# Side-chain replacements in a minibinder against a nitroreductase family protein

A glutamate projects from an alanine-rich helical surface of the target, a nitroreductase family protein from Gammaproteobacteria. A 64-residue minibinder lays two helices against this site. Nothing here is measured: all structures and binding effects are computational predictions.

Target sequence: MPKPDFSVRRAAAGVDTQFVQRWSPRDYLPDAVDAQHLKAIFDAARWSPSCYNDQPWRFVTCTAQSHAKFLSCLVEANQAWAANAPVLGFAIARLHFSHNGKPNAHAVFDTGAAWMALNLQAHQFGYHAHGMAGVDFGAAEKLLEIDTQREKVVCAFTIGLVNPQGNEPITERNALESVWQQR

Starting binder: SDEEYREIRQGLIDRAELLAMLLPKAIKKGSDPEIIRQFATSLVRTRAVLARTEREYAEELAAR

A model of the two together, with the target as the first chain:
Amino acid sequence: MPKPDFSVRRAAAGVDTQFVQRWSPRDYLPDAVDAQHLKAIFDAARWSPSCYNDQPWRFVTCTAQSHAKFLSCLVEANQAWAANAPVLGFAIARLHFSHNGKPNAHAVFDTGAAWMALNLQAHQFGYHAHGMAGVDFGAAEKLLEIDTQREKVVCAFTIGLVNPQGNEPITERNALESVWQQR
Amino acid sequence: SDEEYREIRQGLIDRAELLAMLLPKAIKKGSDPEIIRQFATSLVRTRAVLARTEREYAEELAAR
Repeated sequence: MPKPDFSVRRAAAGVDTQFVQRWSPRDYLPDAVDAQHLKAIFDAARWSPSCYNDQPWRFVTCTAQSHAKFLSCLVEANQAWAANAPVLGFAIARLHFSHNGKPNAHAVFDTGAAWMALNLQAHQFGYHAHGMAGVDFGAAEKLLEIDTQREKVVCAFTIGLVNPQGNEPITERNALESVWQQR
Repeated sequence: SDEEYREIRQGLIDRAELLAMLLPKAIKKGSDPEIIRQFATSLVRTRAVLARTEREYAEELAAR
């Protein structure tokens, strides 16, 4: 299958290609994701580390029947392309520690770690995930029955196969020196 | 299963109906041409998958 041109993504020697070649497409094919693969994708997420092992993440995905309801919660610009992705979902963070009820300042950070783990697992099966902030959060909160005092909808996401005839641009990254320094 | 088929089929019908409503709304309000193109592509692909799903089920029934 044709691959995007990753030549704009230059990484230091020793960086595994999975980090460079994972990307967030929009040009999805509507074909279903294998149910056993989907199970594995979300199982992989739960092995992510978290503060006090609080595991503040949860992921809710559509069924074939609820896909249209999930799609309705996205802003127009995202509805247009995300409609093709067979898996639509929301990443949700629980905002307080289970063990003492105090605010968990790492809840969204830890949910992001689990999000990246599922991205890498999806990529390993040949699927691609795409997270988006363009969400009607009020609609999503209503659909998912979110108590915003206790949980936060972090983002919406898609998972699916990508059109092999697509010609989507590949994003670049800031220089390593702007991301990491030793002091 | 027959129940799984009915759920998948209805989901695709619902998705196509939503897209058929959203596409003309996007055109009327003058949305970015790329958004309009993406809605149209999504609608065409959804209808194609629906037709394929119905055809495959019909072939399965004929083989029973």

Each step makes replacements in the template, the best binder so far.

## 1. D14E

Binder D14, on helix 1, grazes target Q65 and A68. D14E leaves predicted binding about the same, and the template stands. The glutamate brushes only Q65, suggesting that an extra methylene offers little here.

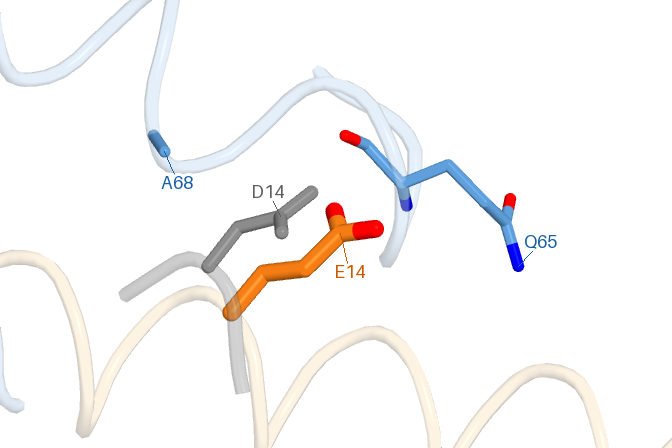
D14E beside target Q65 and A68, with the old side chain gray, the new one orange and target residues blue. Only one of the repeated predictions is pictured each time, with dashes for its possible hydrogen bonds; the description keeps to bonds found in a majority of the models.

## 2. F39L

On helix 2, F39L replaces a ring lying against target E76, Q79 and A80. The result is a predicted gain and a new template. Leucine keeps only the A80 contact, but binder L18 now meets target S72 and binder L22 meets Q79. Less bulk may let helix 1 settle closer.

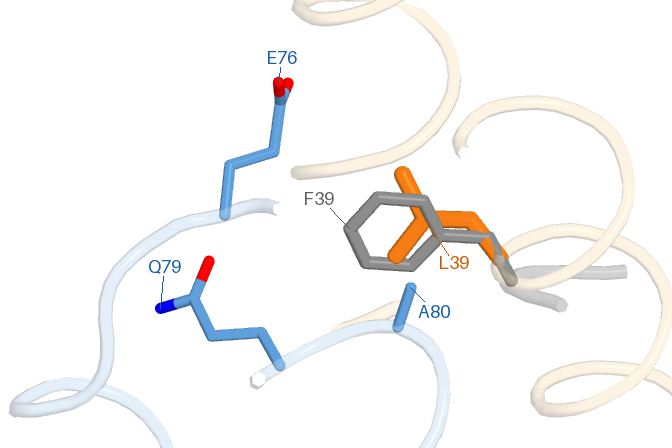
F39L with target E76, Q79 and A80.

## 3. E7D/S42W

Binder E7 rests on target Q65, while binder S42 hydrogen-bonds to target N84 and the A80 backbone. E7D/S42W brings a large predicted loss and is dropped. No reliable bound arrangement emerges. Tryptophan probably overfills the serine's space, although its effect is not isolated.

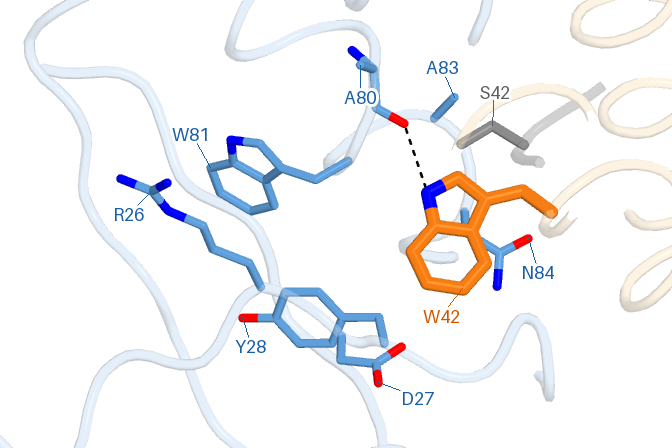
S42W with target D27, A80, W81 and N84.

## 4. T41S/S42N

This pair alters binder T41, which has no lasting target contact, and its hydrogen-bonding neighbor S42. A predicted loss leaves the template unchanged. Asparagine keeps both bonds, yet binder R15 loses its own to target H67 and the A83 backbone, bonding to the P30 backbone instead. The longer residue at 42 may shift the binder.

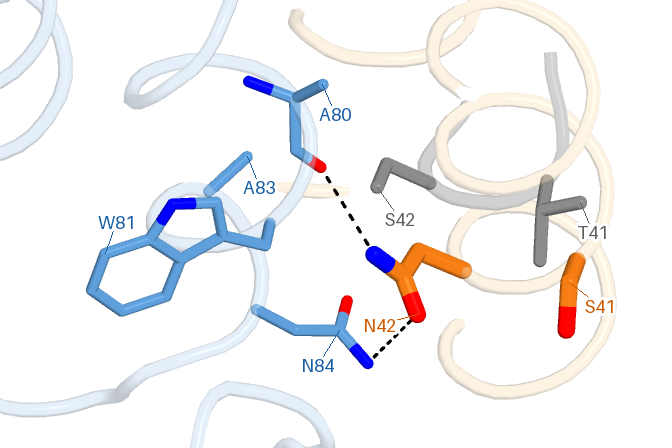
T41S/S42N with target A80, W81, A83 and N84.

## 5. L22V/I36V

L22V/I36V shortens two binder residues: L22 leans on target Q79, and I36 makes no steady contact. With a predicted gain, this becomes the template. V22 only skims target E76 and Q79, while binder A26 and L39 now reach E76. Closer seating is a plausible cause, but neither replacement can be credited alone.

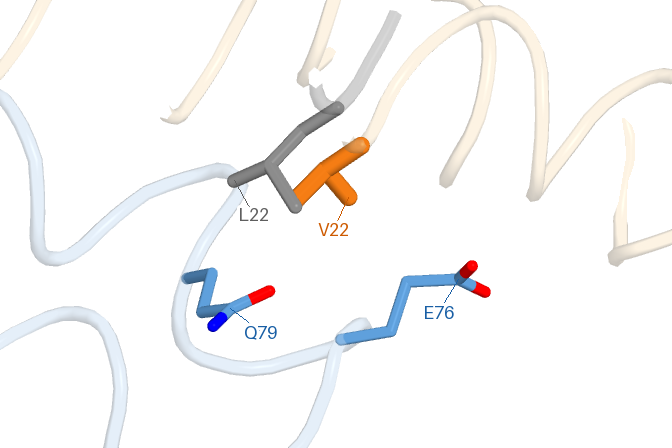
L22V with target E76 and Q79.

## 6. R45Q/R52M

On helix 2, binder R45 forms a salt bridge with target D27, bonds to the Y28 backbone and touches N84; binder R52 grazes target P30. A large predicted loss rules out R45Q/R52M. Its placement is uncertain. Removing positive charge near D27 may contribute.

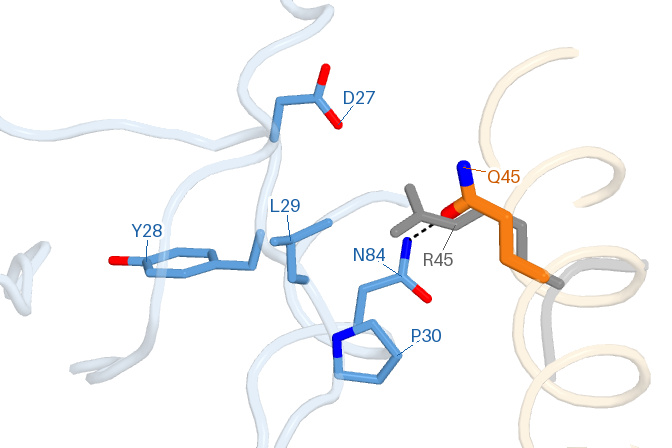
R45Q with target D27, Y28, P30 and N84.

## 7. A26M

Binder A26, late in helix 1, sits against target E76. A26M alone causes a large predicted loss, so alanine stays. The variant has no well-defined binding mode, suggesting that a space suited to a methyl group cannot hold methionine.

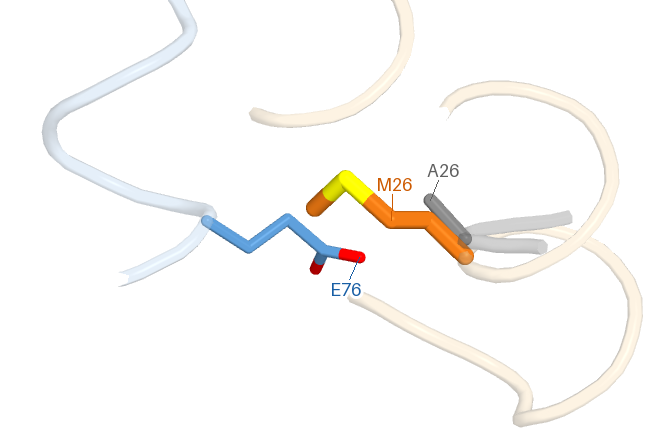
A26M laid onto the earlier design's pose, beside target E76.

## 8. V22R/L39F

Binder V22 lightly touches target E76 and Q79, and binder L39 contacts E76 and A80. V22R/L39F is set aside after a large predicted loss. Arginine hydrogen-bonds to Q79 and phenylalanine recovers its former contacts, but binder L18 parts from target S72, and binder A26 from E76. The bulkier pair may prop helix 1 away, consistent with step 2.

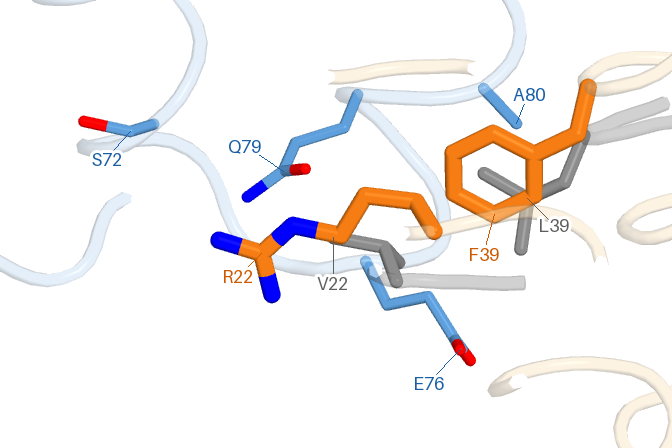
V22R/L39F with target S72, E76, Q79 and A80.

## 9. E7P/V49L/R52D

Binder E7 skims target A64 and Q65; binder V49 rests on target P30, which R52 just reaches. The three replacements yield a predicted gain and are carried forward. P7 and L49 keep their predecessors' contacts, and D52 has no stable partner. The contacts do not explain the gain.

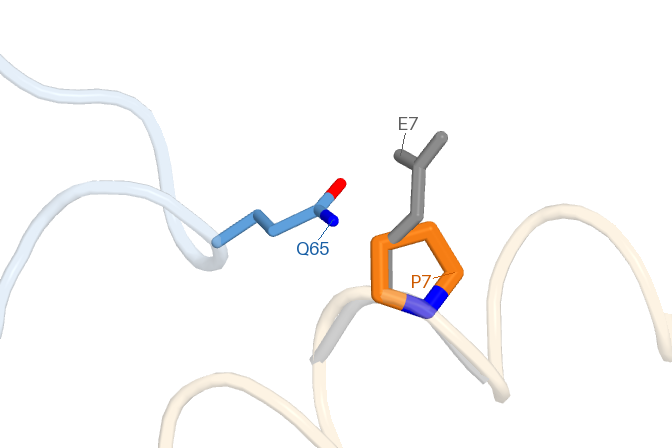
E7P with target Q65.

## 10. L39R

L39R puts a charge where the binder's leucine meets target E76 and A80. The predicted loss is large, and leucine remains. The variant cannot be placed reliably. Despite the nearby glutamate, a long, charged side chain probably fits poorly over the methyl group of A80.

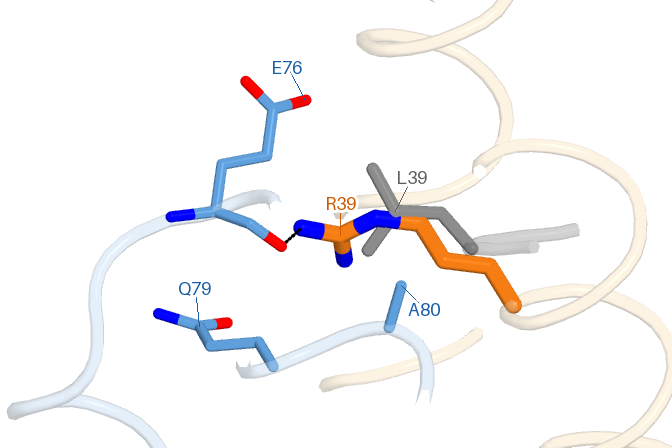
L39R with target E76, Q79 and A80.

## 11. I8V/R15W

Binder I8 grazes target A64. Binder R15 lies along target H67, hydrogen-bonding to it and to the A83 backbone. I8V/R15W produces a large predicted loss and is discarded. No dependable complex results, plausibly because a rigid indole cannot reproduce arginine's bonds, though I8V may contribute.

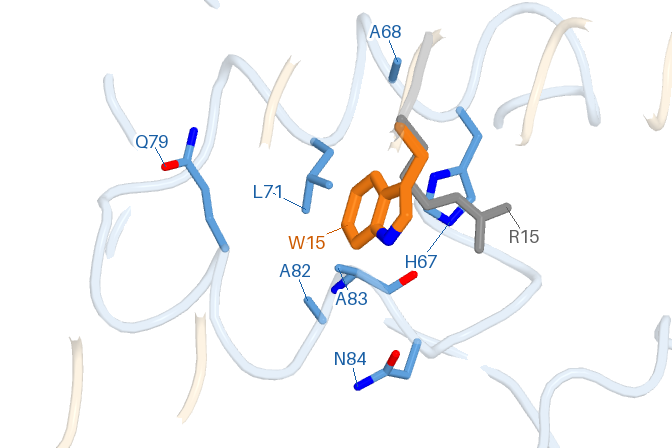
R15W laid onto the earlier design's pose, near target H67, L71 and A83.

## 12. P24A/R45K

Binder P24, within helix 1, has no steady target contact, while binder R45 pairs with target D27. A predicted gain makes P24A/R45K the template. Lysine only brushes D27 and N84, so the salt bridge appears dispensable. A24 stays clear of the target; binder L18 gains contact with target A68, and binder Q38 leaves A80. Alanine may regularize the helix while lysine preserves the charge, but their effects are not separated.

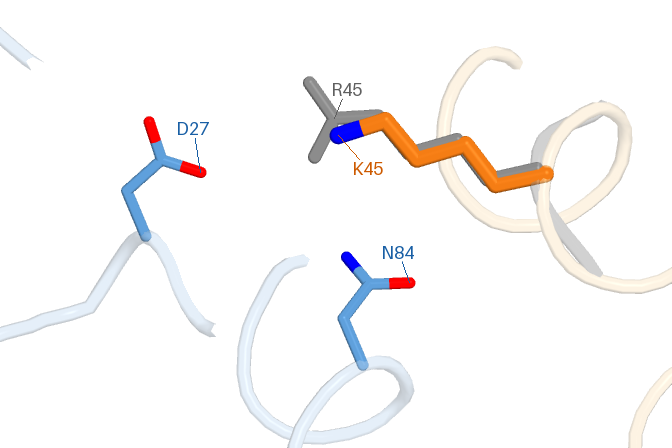
R45K with target D27 and N84.

## 13. G11I/S31K

Binder G11 lightly touches target A64 and Q65, and S31, in the binder's loop, hydrogen-bonds to target E76. G11I/S31K incurs a large predicted loss and is not kept. With the pose unresolved, crowding at 11 and loss of the serine's bond are both possible causes.

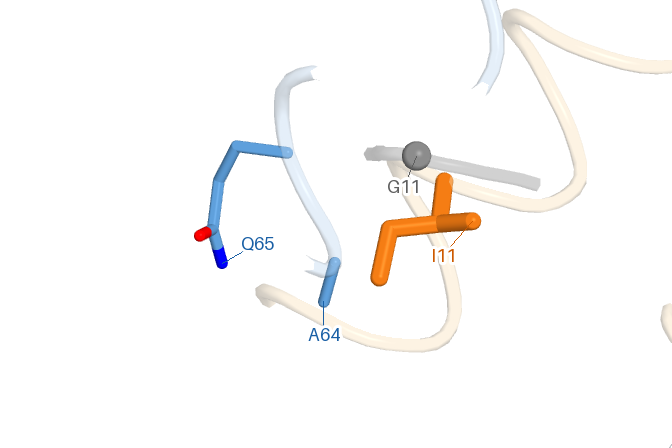
G11I with target A64 and Q65.

## 14. R15T/K29I/S42N

This step alters three polar binder residues: R15, bonded to target H67 and A83; K29, salt-bridged to E76; and S42, bonded to A80 and N84. A large predicted loss follows, and the template holds. No convincing pose remains. Threonine lacks arginine's reach and isoleucine lacks lysine's charge, so several anchors may fail together.

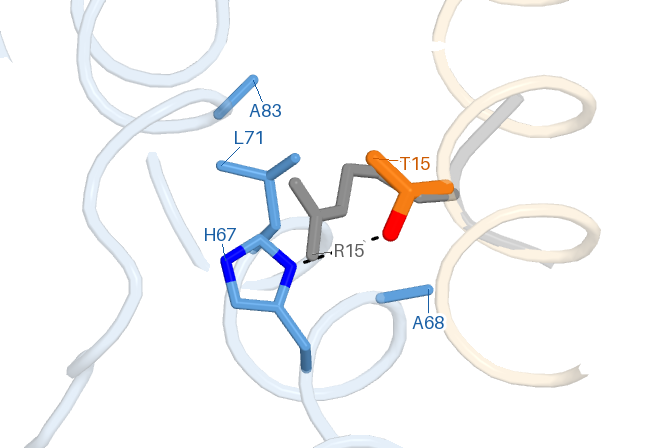
R15T with target H67, A68, L71 and A83.

## 15. P7I/L18I

Binder P7 skims target A64 and Q65, while binder L18 nestles against A68, L71 and S72. P7I/L18I gives a predicted loss and is left behind. I7 settles on Q65 and binder L19 reaches L71, but I18 only grazes leucine's three partners. Branching nearer the backbone may suit that patch less well.

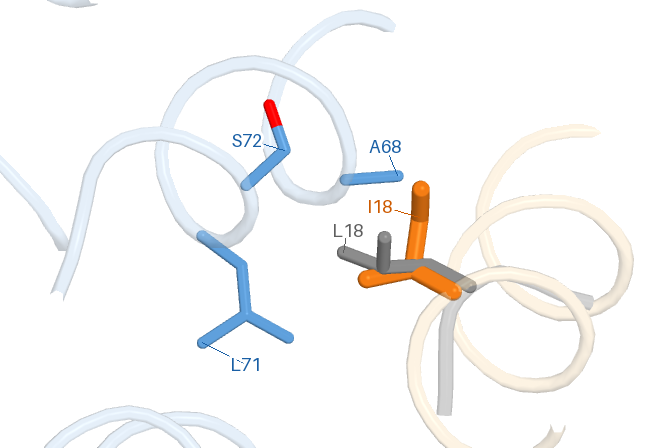
L18I with target A68, L71 and S72.

## What the predictions favor

The best design comes from step 12. It carries E7P/L22V/P24A/I36V/F39L/R45K/V49L/R52D, with a large predicted gain over the start and a confidently modelled interface.

Final binder: SDEEYRPIRQGLIDRAELLAMVLAKAIKKGSDPEIVRQLATSLVKTRALLADTEREYAEELAAR

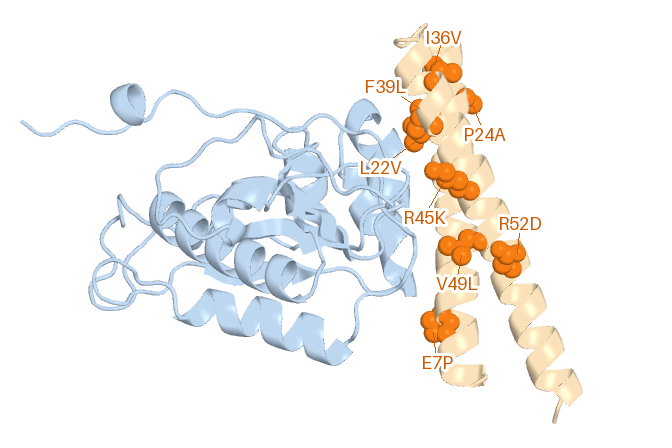
The final complex, with the target pale blue, the binder pale orange and side chains that differ from the start as orange spheres.

The predictions favor keeping three polar anchors: binder R15 against target H67 and the A83 backbone, binder K29 and S31 around target E76, and a small serine at binder position 42 bonding to A80 and N84. Between them lies aliphatic packing, with binder L18 on target A68, L71 and S72, L19 on A83, and I35 on E76 and A77.

Over target E76, Q79 and A80, modest nonpolar side chains fare best: binder A26, V22 and L39. Near target D27, either arginine or lysine is accommodated at binder position 45.

The predictions disfavor methionine at 26 and phenylalanine or arginine at 39. Less directly, since those replacements come in combinations, they argue against enlarging binder positions 11, 22 or 42, exchanging L18 for isoleucine, or disturbing the polar anchors.